A protein surface that mixes oily and charged side chains asks two things of a binder: cover the hydrophobic patches closely, and leave the charges with either water or a suitable partner. The site considered here, on an archaeal ArsR family transcriptional regulator, is such a surface. Its helices present leucines and valines alongside aspartate, glutamate, lysine and arginine.

The target sequence is: MTGKRTRIINDPSDLVPLLQAFGSDVHKRVFDELSREWRTEKELIGLLGDEASVHRSVALLRKSGLIETKWRVPEPGASPEKEYHSTYSRVQASFGATMEDLSELISLTFMSEEELRAVTEKLQMMVNGGNSSLSNLSRELGLSHPGRGQEGGRPGGERPAH

The starting design is a 77-residue minibinder with three helices: SSKLILAIVIKILMMLIDKHETDPDVDLKDLIKQTDILIQVVEMERKENGPSSLYNQLLERLKQFKTILIQKDKKNQ

In silico complex, binder last:
Amino acid sequence: MTGKRTRIINDPSDLVPLLQAFGSDVHKRVFDELSREWRTEKELIGLLGDEASVHRSVALLRKSGLIETKWRVPEPGASPEKEYHSTYSRVQASFGATMEDLSELISLTFMSEEELRAVTEKLQMMVNGGNSSLSNLSRELGLSHPGRGQEGGRPGGERPAH
Amino acid sequence: SSKLILAIVIKILMMLIDKHETDPDVDLKDLIKQTDILIQVVEMERKENGPSSLYNQLLERLKQFKTILIQKDKKNQ
Repeated sequence: MTGKRTRIINDPSDLVPLLQAFGSDVHKRVFDELSREWRTEKELIGLLGDEASVHRSVALLRKSGLIETKWRVPEPGASPEKEYHSTYSRVQASFGATMEDLSELISLTFMSEEELRAVTEKLQMMVNGGNSSLSNLSRELGLSHPGRGQEGGRPGGERPAH
Repeated sequence: SSKLILAIVIKILMMLIDKHETDPDVDLKDLIKQTDILIQVVEMERKENGPSSLYNQLLERLKQFKTILIQKDKKNQ
């Protein structure tokens, strides 16, 4: 099997794109079809049925580097179309992480847009105030543990450590 | 930790890209602002922890996306 390409994961933060892709049935099904052969979006829609979901999945997979693209040579008189294929046939992961860090990464991966907007606002505050609060962001993300509830302990933004 | 901060940057970047690709009415100036915030966070992390290929690759990706957004914003003018 020539041309094996391996995605190397030496940092747990690189798990986020993989978790998002393979943690969704639709994204995984699109990826599986693209690991079998080069396909256009039209071909994927024909196989899987849902145009909006296919488009979103292709966009996500492409931006995460899990699929690559090239122009398909069109038939005479036809418009050119992009076709896609999985970038890697293998993954190799080697890193250490606590189980708590892994749990937090999974929770982060599946945060809603609303939750991520709140995180972005906290990042903006840290940038505006310097770097004094970066180390505590994971504690703020304790909200990412499903089922803990929100004890109303999210009333304020963080304050700089100094 | 620093690793969690970079995971957050990656996740937010993926969301911003998704909004850009799927919402024709998205506020491009807002996306540019958020991308800039992510760039600054990664630069602060690199300054604190020293350079690495991960920081450099992530910064390259963020700056490329910012360029795409700026060019699209200009065309909409």

Binder helix 1 makes most of the contacts, helix 2 lies along the target from R117 to G130, and helix 3 touches the target at D11. All structures and binding effects described here come from computation, with no laboratory measurement behind them. Each mutant is built on the current lead, the best design so far, and compared with it.

The first mutant is V41S, in helix 2, where the valine rests against target L123. The change is expected to hurt binding. Serine only grazes target L123 and V127, which suggests that a small hydroxyl group is a poor substitute for hydrocarbon beside these oily residues.

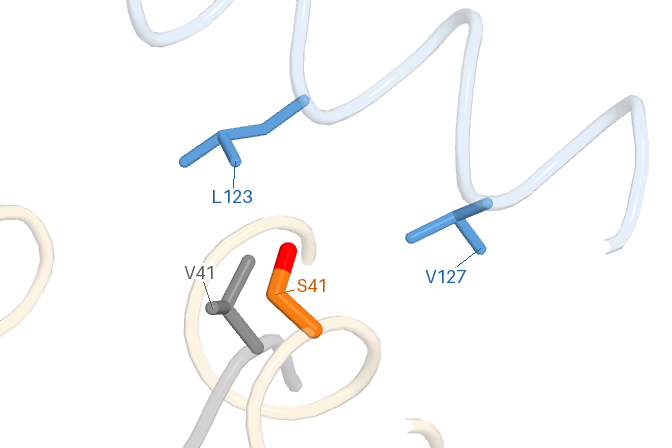
V41S beside target L123 and V127, with the old side chain in gray, the new one in orange and target residues in blue. Here and below, any dashes link polar atoms that lie close in one sampled model; some don't hold up in repeat predictions, and the text doesn't count them.

V41L/M44E changes the same valine along with M44, one turn further on, which covers target V127 and G130. This pair is expected to hurt, and the binder has no reliable modelled position. Leucine may crowd the site, or glutamate may bring charge too near a nonpolar patch, but the two effects cannot be separated.

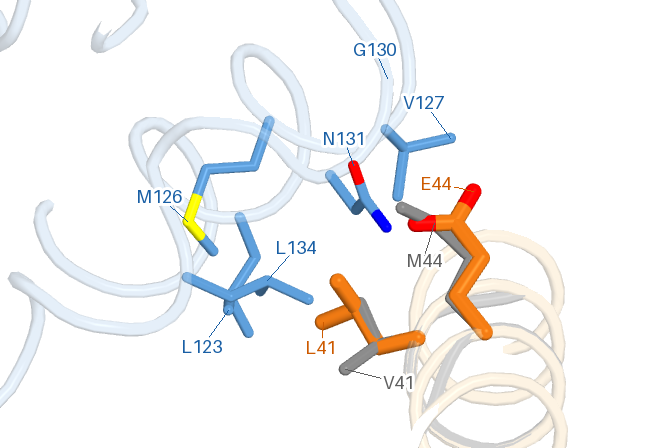
V41L/M44E overlaid on the earlier design's pose, near target L123, M126, V127 and G130.

In I37D/M44W, that methionine becomes tryptophan, while aspartate replaces a helix 2 isoleucine that lies against target T120, L123 and Q124. Together they are expected to hurt badly. No trustworthy complex emerges, though a carboxylate facing leucine and an oversized ring are both plausible causes.

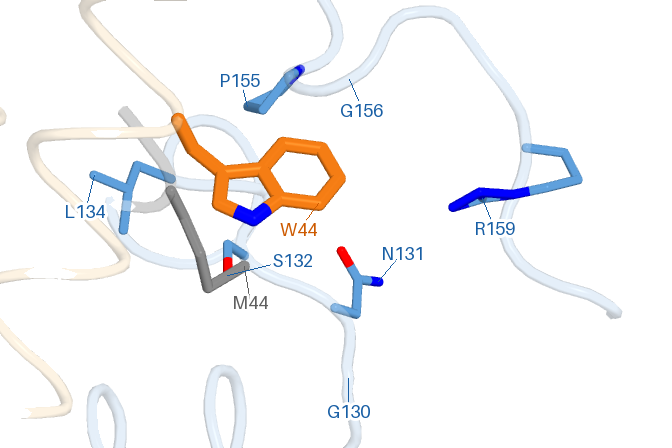
M44W, with target G130, N131, S132 and L134 among the residues drawn.

I37R alters only the isoleucine over target T120, L123 and Q124. It is expected to hurt a great deal, and it leaves the binder's placement uncertain. The likely lesson is that this spot prefers a compact hydrophobic side chain to a charged one, which is costly to strip of water.

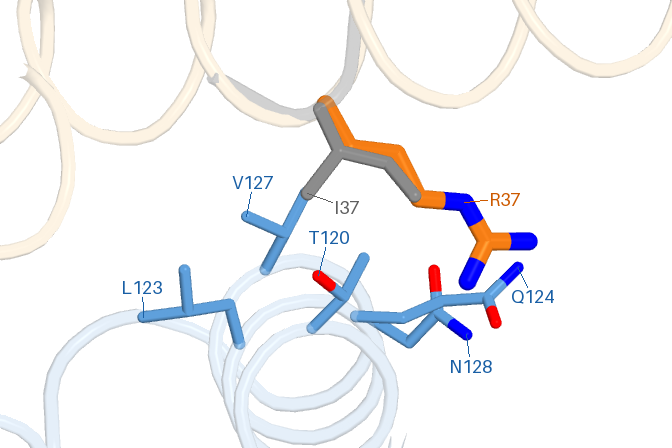
I37R overlaid on the earlier design's pose, near target T120, L123, Q124 and V127.

K11Q/I12T moves to the middle of helix 1. Binder K11 lies along target V16, L108, T109 and L116, hydrogen bonding to Q20 and the backbone of T109, while binder I12 touches target L116. The mutant is expected to hurt severely, with no dependable structure to inspect. Glutamine lacks lysine's reach and charge, and threonine offers less oily surface than isoleucine, so either could be responsible.

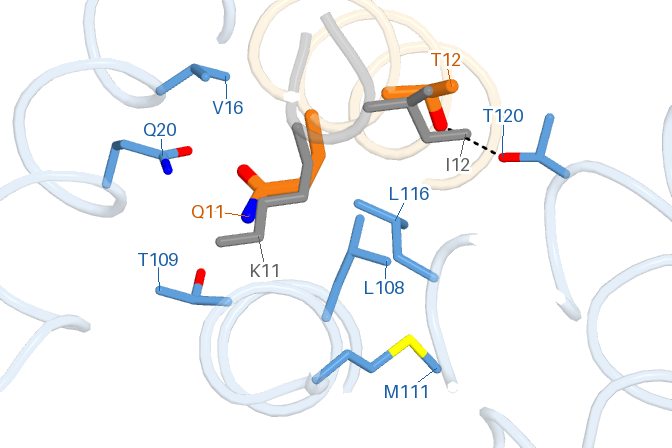
K11Q/I12T among target V16, Q20, L108, T109 and L116.

With I12S/D18Y, serine replaces the isoleucine on target L116, and tyrosine replaces a helix 1 aspartate that forms a salt bridge with target R56. These changes are also expected to hurt greatly. The new contacts are unresolved, but the design probably gives up a hydrophobic contact and a charge pair at once.

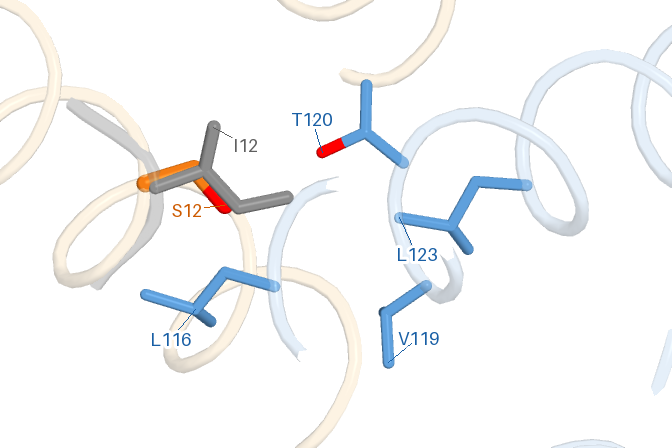
I12S near target L116, V119, T120 and L123.

A7Q lengthens a helix 1 alanine that sits against target S13. This one mutation is expected to hurt sharply, and the binder finds no convincing position. Alanine may allow a close approach that leaves no room for glutamine.

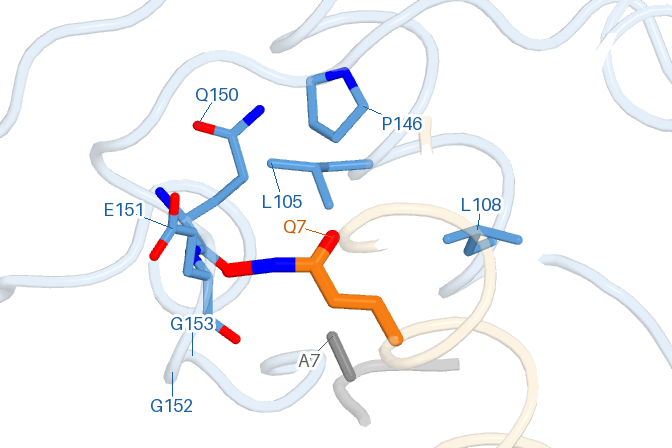
A7Q, with target L105 and L108 among the residues drawn.

L4K/R61Y replaces a leucine near the start of helix 1, in contact with target S138, and a helix 3 arginine that just brushes target K63. The combination is expected to hurt heavily. With no reliable arrangement to examine, the cause stays open, although losing hydrophobic surface at binder position 4 is one candidate.

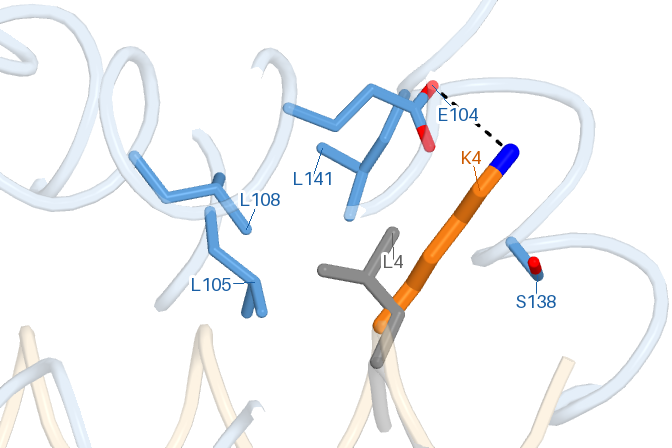
L4K near target E104, L105, L108, S138 and L141.

L16N/E48K changes one residue in helix 1 and one in helix 2, neither in consistent contact with the target. It is expected to hurt, and the modelled complex becomes uncertain. Contacts do not explain this. Asparagine is a poorer helix former than leucine, so the cost may lie in the binder's own fold.

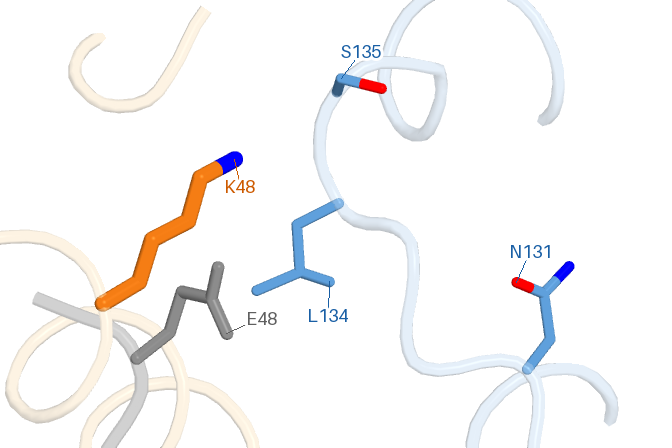
E48K near target N131, L134 and S135.

Both mutations in L54I/R61K fall in helix 3, where L54 meets target D11 and R61 skims target K63. Binding is expected to stay about the same, so the starting design remains the current lead. Isoleucine keeps the contact with target D11, and lysine makes no lasting contact. This edge of the interface seems to tolerate conservative swaps.

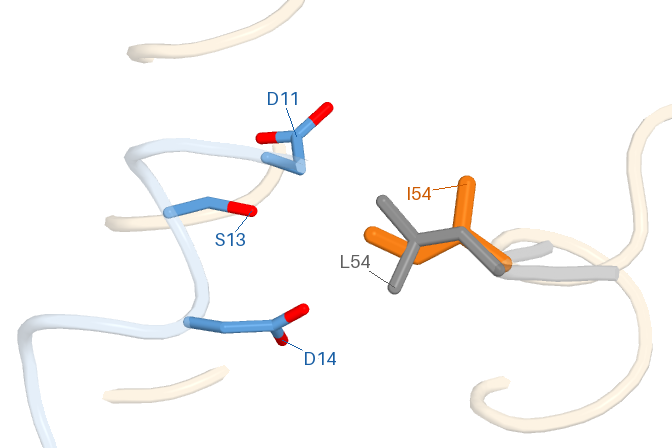
L54I near target D11, S13 and D14.

I12F puts an aromatic ring in place of the helix 1 isoleucine on target L116. The substitution is expected to hurt badly, and it yields no well-defined complex. Hydrophobicity alone is apparently insufficient here, perhaps because the broad, rigid ring cannot fit the space.

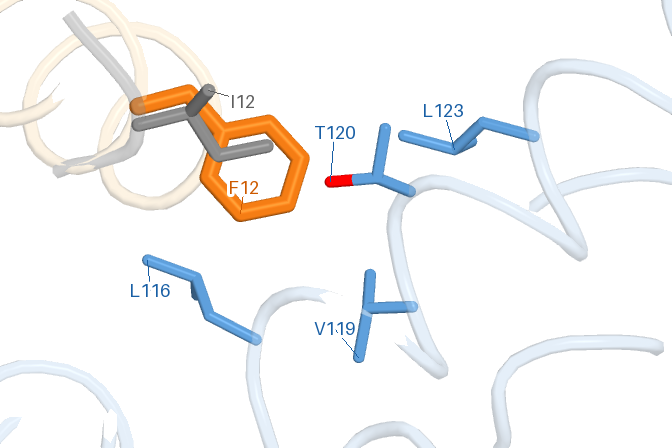
I12F near target L116, V119, T120 and L123.

I8A trims a helix 1 isoleucine that contacts target L108 and L137. It is expected to help greatly, and this mutant becomes the current lead. Alanine still touches target L108, although binder K11 no longer does. Binder L4 gains contacts with target D101 and L105, and the backbone of binder S1 hydrogen bonds to target S138. These shifts suggest that the larger side chain keeps the start of the helix from settling into place.

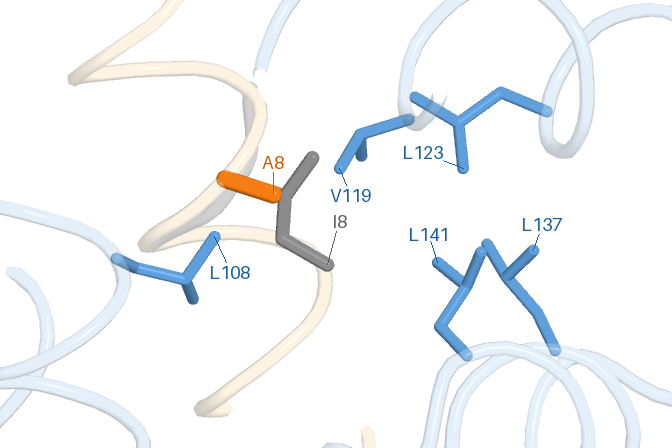
I8A among target L108, V119, L123, L137 and L141.

On that background, L4I/M14L makes two swaps in helix 1. Binder L4 now touches target D101, E104, L105 and L143, and binder M14 touches target P17, Q20 and L60. The pair is expected to help, and both mutations join the current lead. The isoleucine retains target D101, E104 and L105, while the leucine retains only P17. A shorter contact list does not explain the gain. Better shape matching could, but neither mutation can be credited alone.

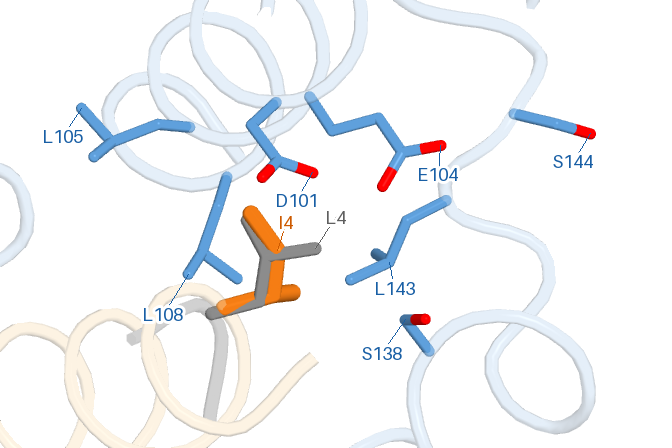
L4I near target D101, E104, L105 and L143.

L38G removes a helix 2 side chain that makes only glancing contact with target L123. It is expected to hurt severely. Glycine has no stable target contact, binder I12 loses target V119, and binder M44 picks up target L134. Leucine probably braces the binder's helices, whereas glycine would leave a cavity and loosen the backbone.

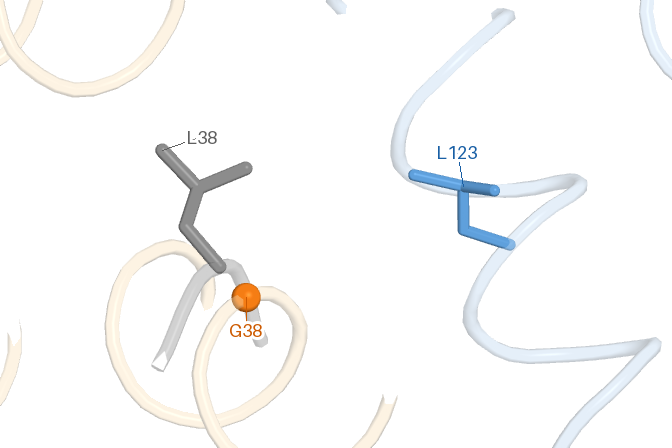
L38G beside target L123.

I12S now appears alone, at a point where the isoleucine contacts target L116, V119 and T120. The mutation is expected to hurt a great deal. Serine makes only faint contact with target L116, T120 and L123. Binder K11 also trades target V16 for L108, and binder Q34 loses target T120. Taken with the phenylalanine and threonine mutants, this points to a site that needs a medium-sized aliphatic side chain.

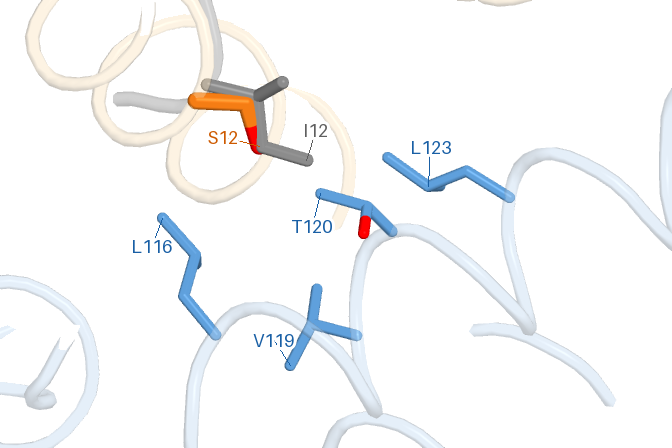
I12S with target L116, V119, T120 and L123.

I4H/L6Y introduces two rings early in helix 1, where I4 lies against target D101, E104 and L105, and L6 lightly brushes target S13. The mutant is expected to hurt greatly, and its position on the target is unclear. Either ring might obstruct this closely fitted end of the helix.

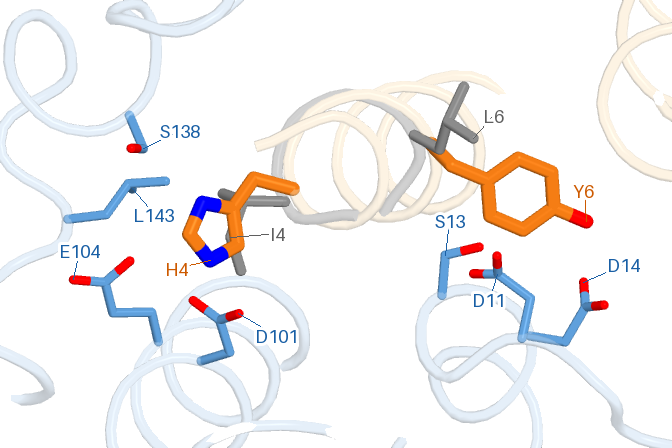
I4H/L6Y overlaid on the earlier design's pose, near target D11, S13, D101 and E104.

I37V/E48K shortens the isoleucine on target T120, L123 and Q124 and reverses the charge of binder E48, which still has no regular partner on the target. It is expected to make little difference, and the current lead is kept. Valine holds target L123 and Q124 but loses T120, while lysine stays unengaged. Position 37 appears to accept a smaller branched hydrophobe. The result also hints that L16N is the costlier half of L16N/E48K, though the backgrounds differ.

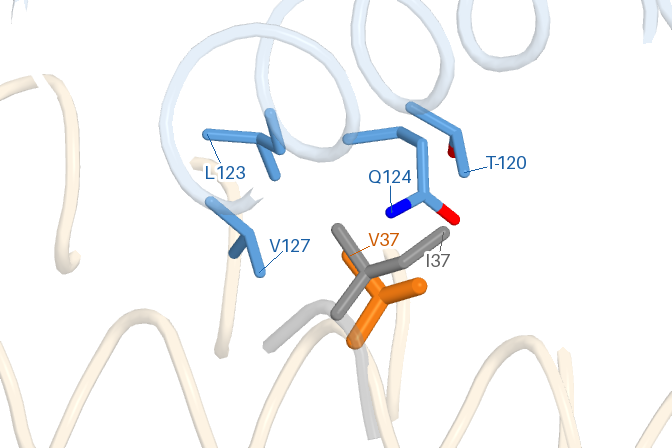
I37V near target T120, L123, Q124 and V127.

I5W/E21W places a tryptophan toward each end of helix 1. In the current lead, I5 contacts target L134 and L137, and E21 has no persistent target contact. The double mutation is expected to hurt. Binder W21 rests on target H55 and A59 and hydrogen bonds to H55, but binder W5 keeps only target L134. Binder I4 shifts from target D101 toward L108 and L137, and binder V41 gains target V127. Bulk at position 5 may displace the helix enough to outweigh the added contacts, although neither tryptophan is tested alone.

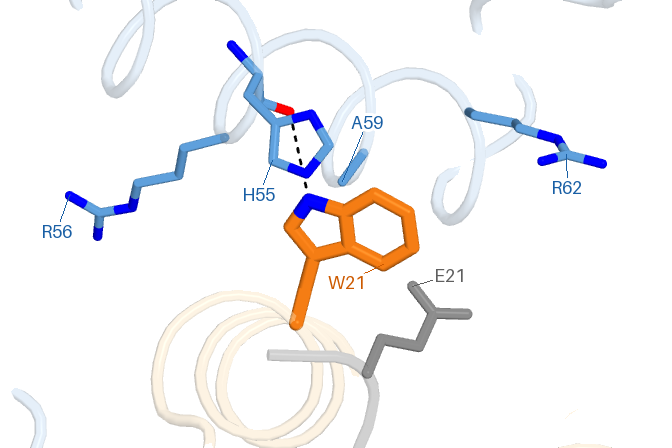
E21W near target H55, R56, A59 and R62.

I17E/E45I exchanges residue types between two helices: I17 in helix 1 touches target K63, and E45 in helix 2 touches target L134. The exchange is expected to help, making this mutant the current lead. Both positions keep their partners, plausibly with better matched chemistry, since glutamate now faces lysine and isoleucine faces leucine. Binder L14 gains target Q20, binder E21 hydrogen bonds to target H55, and binder E48 reaches target L134, while binder I4 loses target E104. No salt bridge to target K63 is modelled, and each mutation's share of the benefit is unknown.

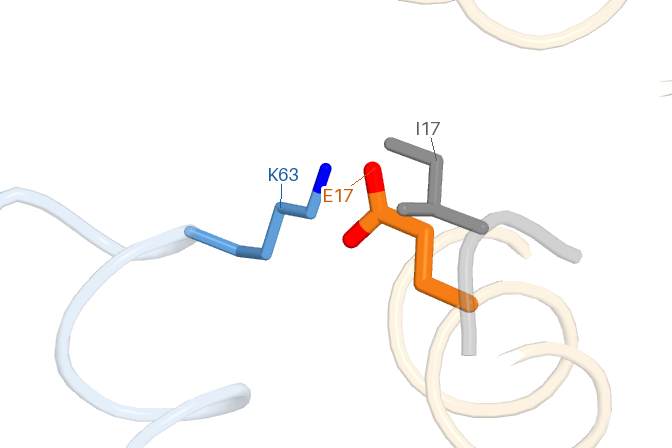
I17E beside target K63.

The best design overall carries L4I/I8A/M14L/I17E/E45I. It is predicted to bind far better than the starting design, and its interface is modelled with confidence.

Its sequence is: SSKIILAAVIKILLMLEDKHETDPDVDLKDLIKQTDILIQVVEMIRKENGPSSLYNQLLERLKQFKTILIQKDKKNQ

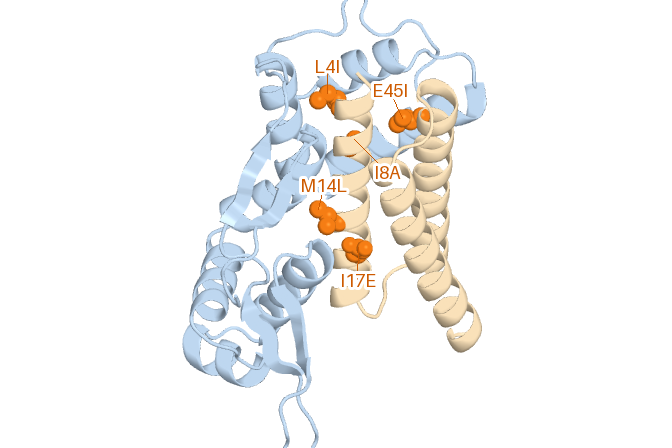
The whole final complex, with the target in pale blue, the binder in pale orange and side chains that differ from the start as orange spheres.

For this target, the predictions favor a binder whose first helix can lie close to the surface. That means alanine at binder positions 7 and 8, facing target S13, L105 and L108, and isoleucine at position 12 against target L116, V119 and T120. Aliphatic residues at binder positions 4, 5, 10 and 14 extend that face. On helix 2, the favored pattern is isoleucine or valine at 37, valine at 41, methionine at 44 and isoleucine at 45, covering the target from L123 to L134, with leucine retained at binder position 38 as likely structural support.

Around this hydrophobic center, the best model keeps binder K11 hydrogen bonded to target Q20 and T109. It pairs binder K3, D18, K19 and D30 with target D11, R56, E113 and R117, respectively, and sets a glutamate beside target K63, though none of these pairings is tested in isolation. The predictions argue against extra bulk at binder positions 7 and 8, an aromatic or small polar residue at 12, charge at 37, serine at 41 and glycine at 38.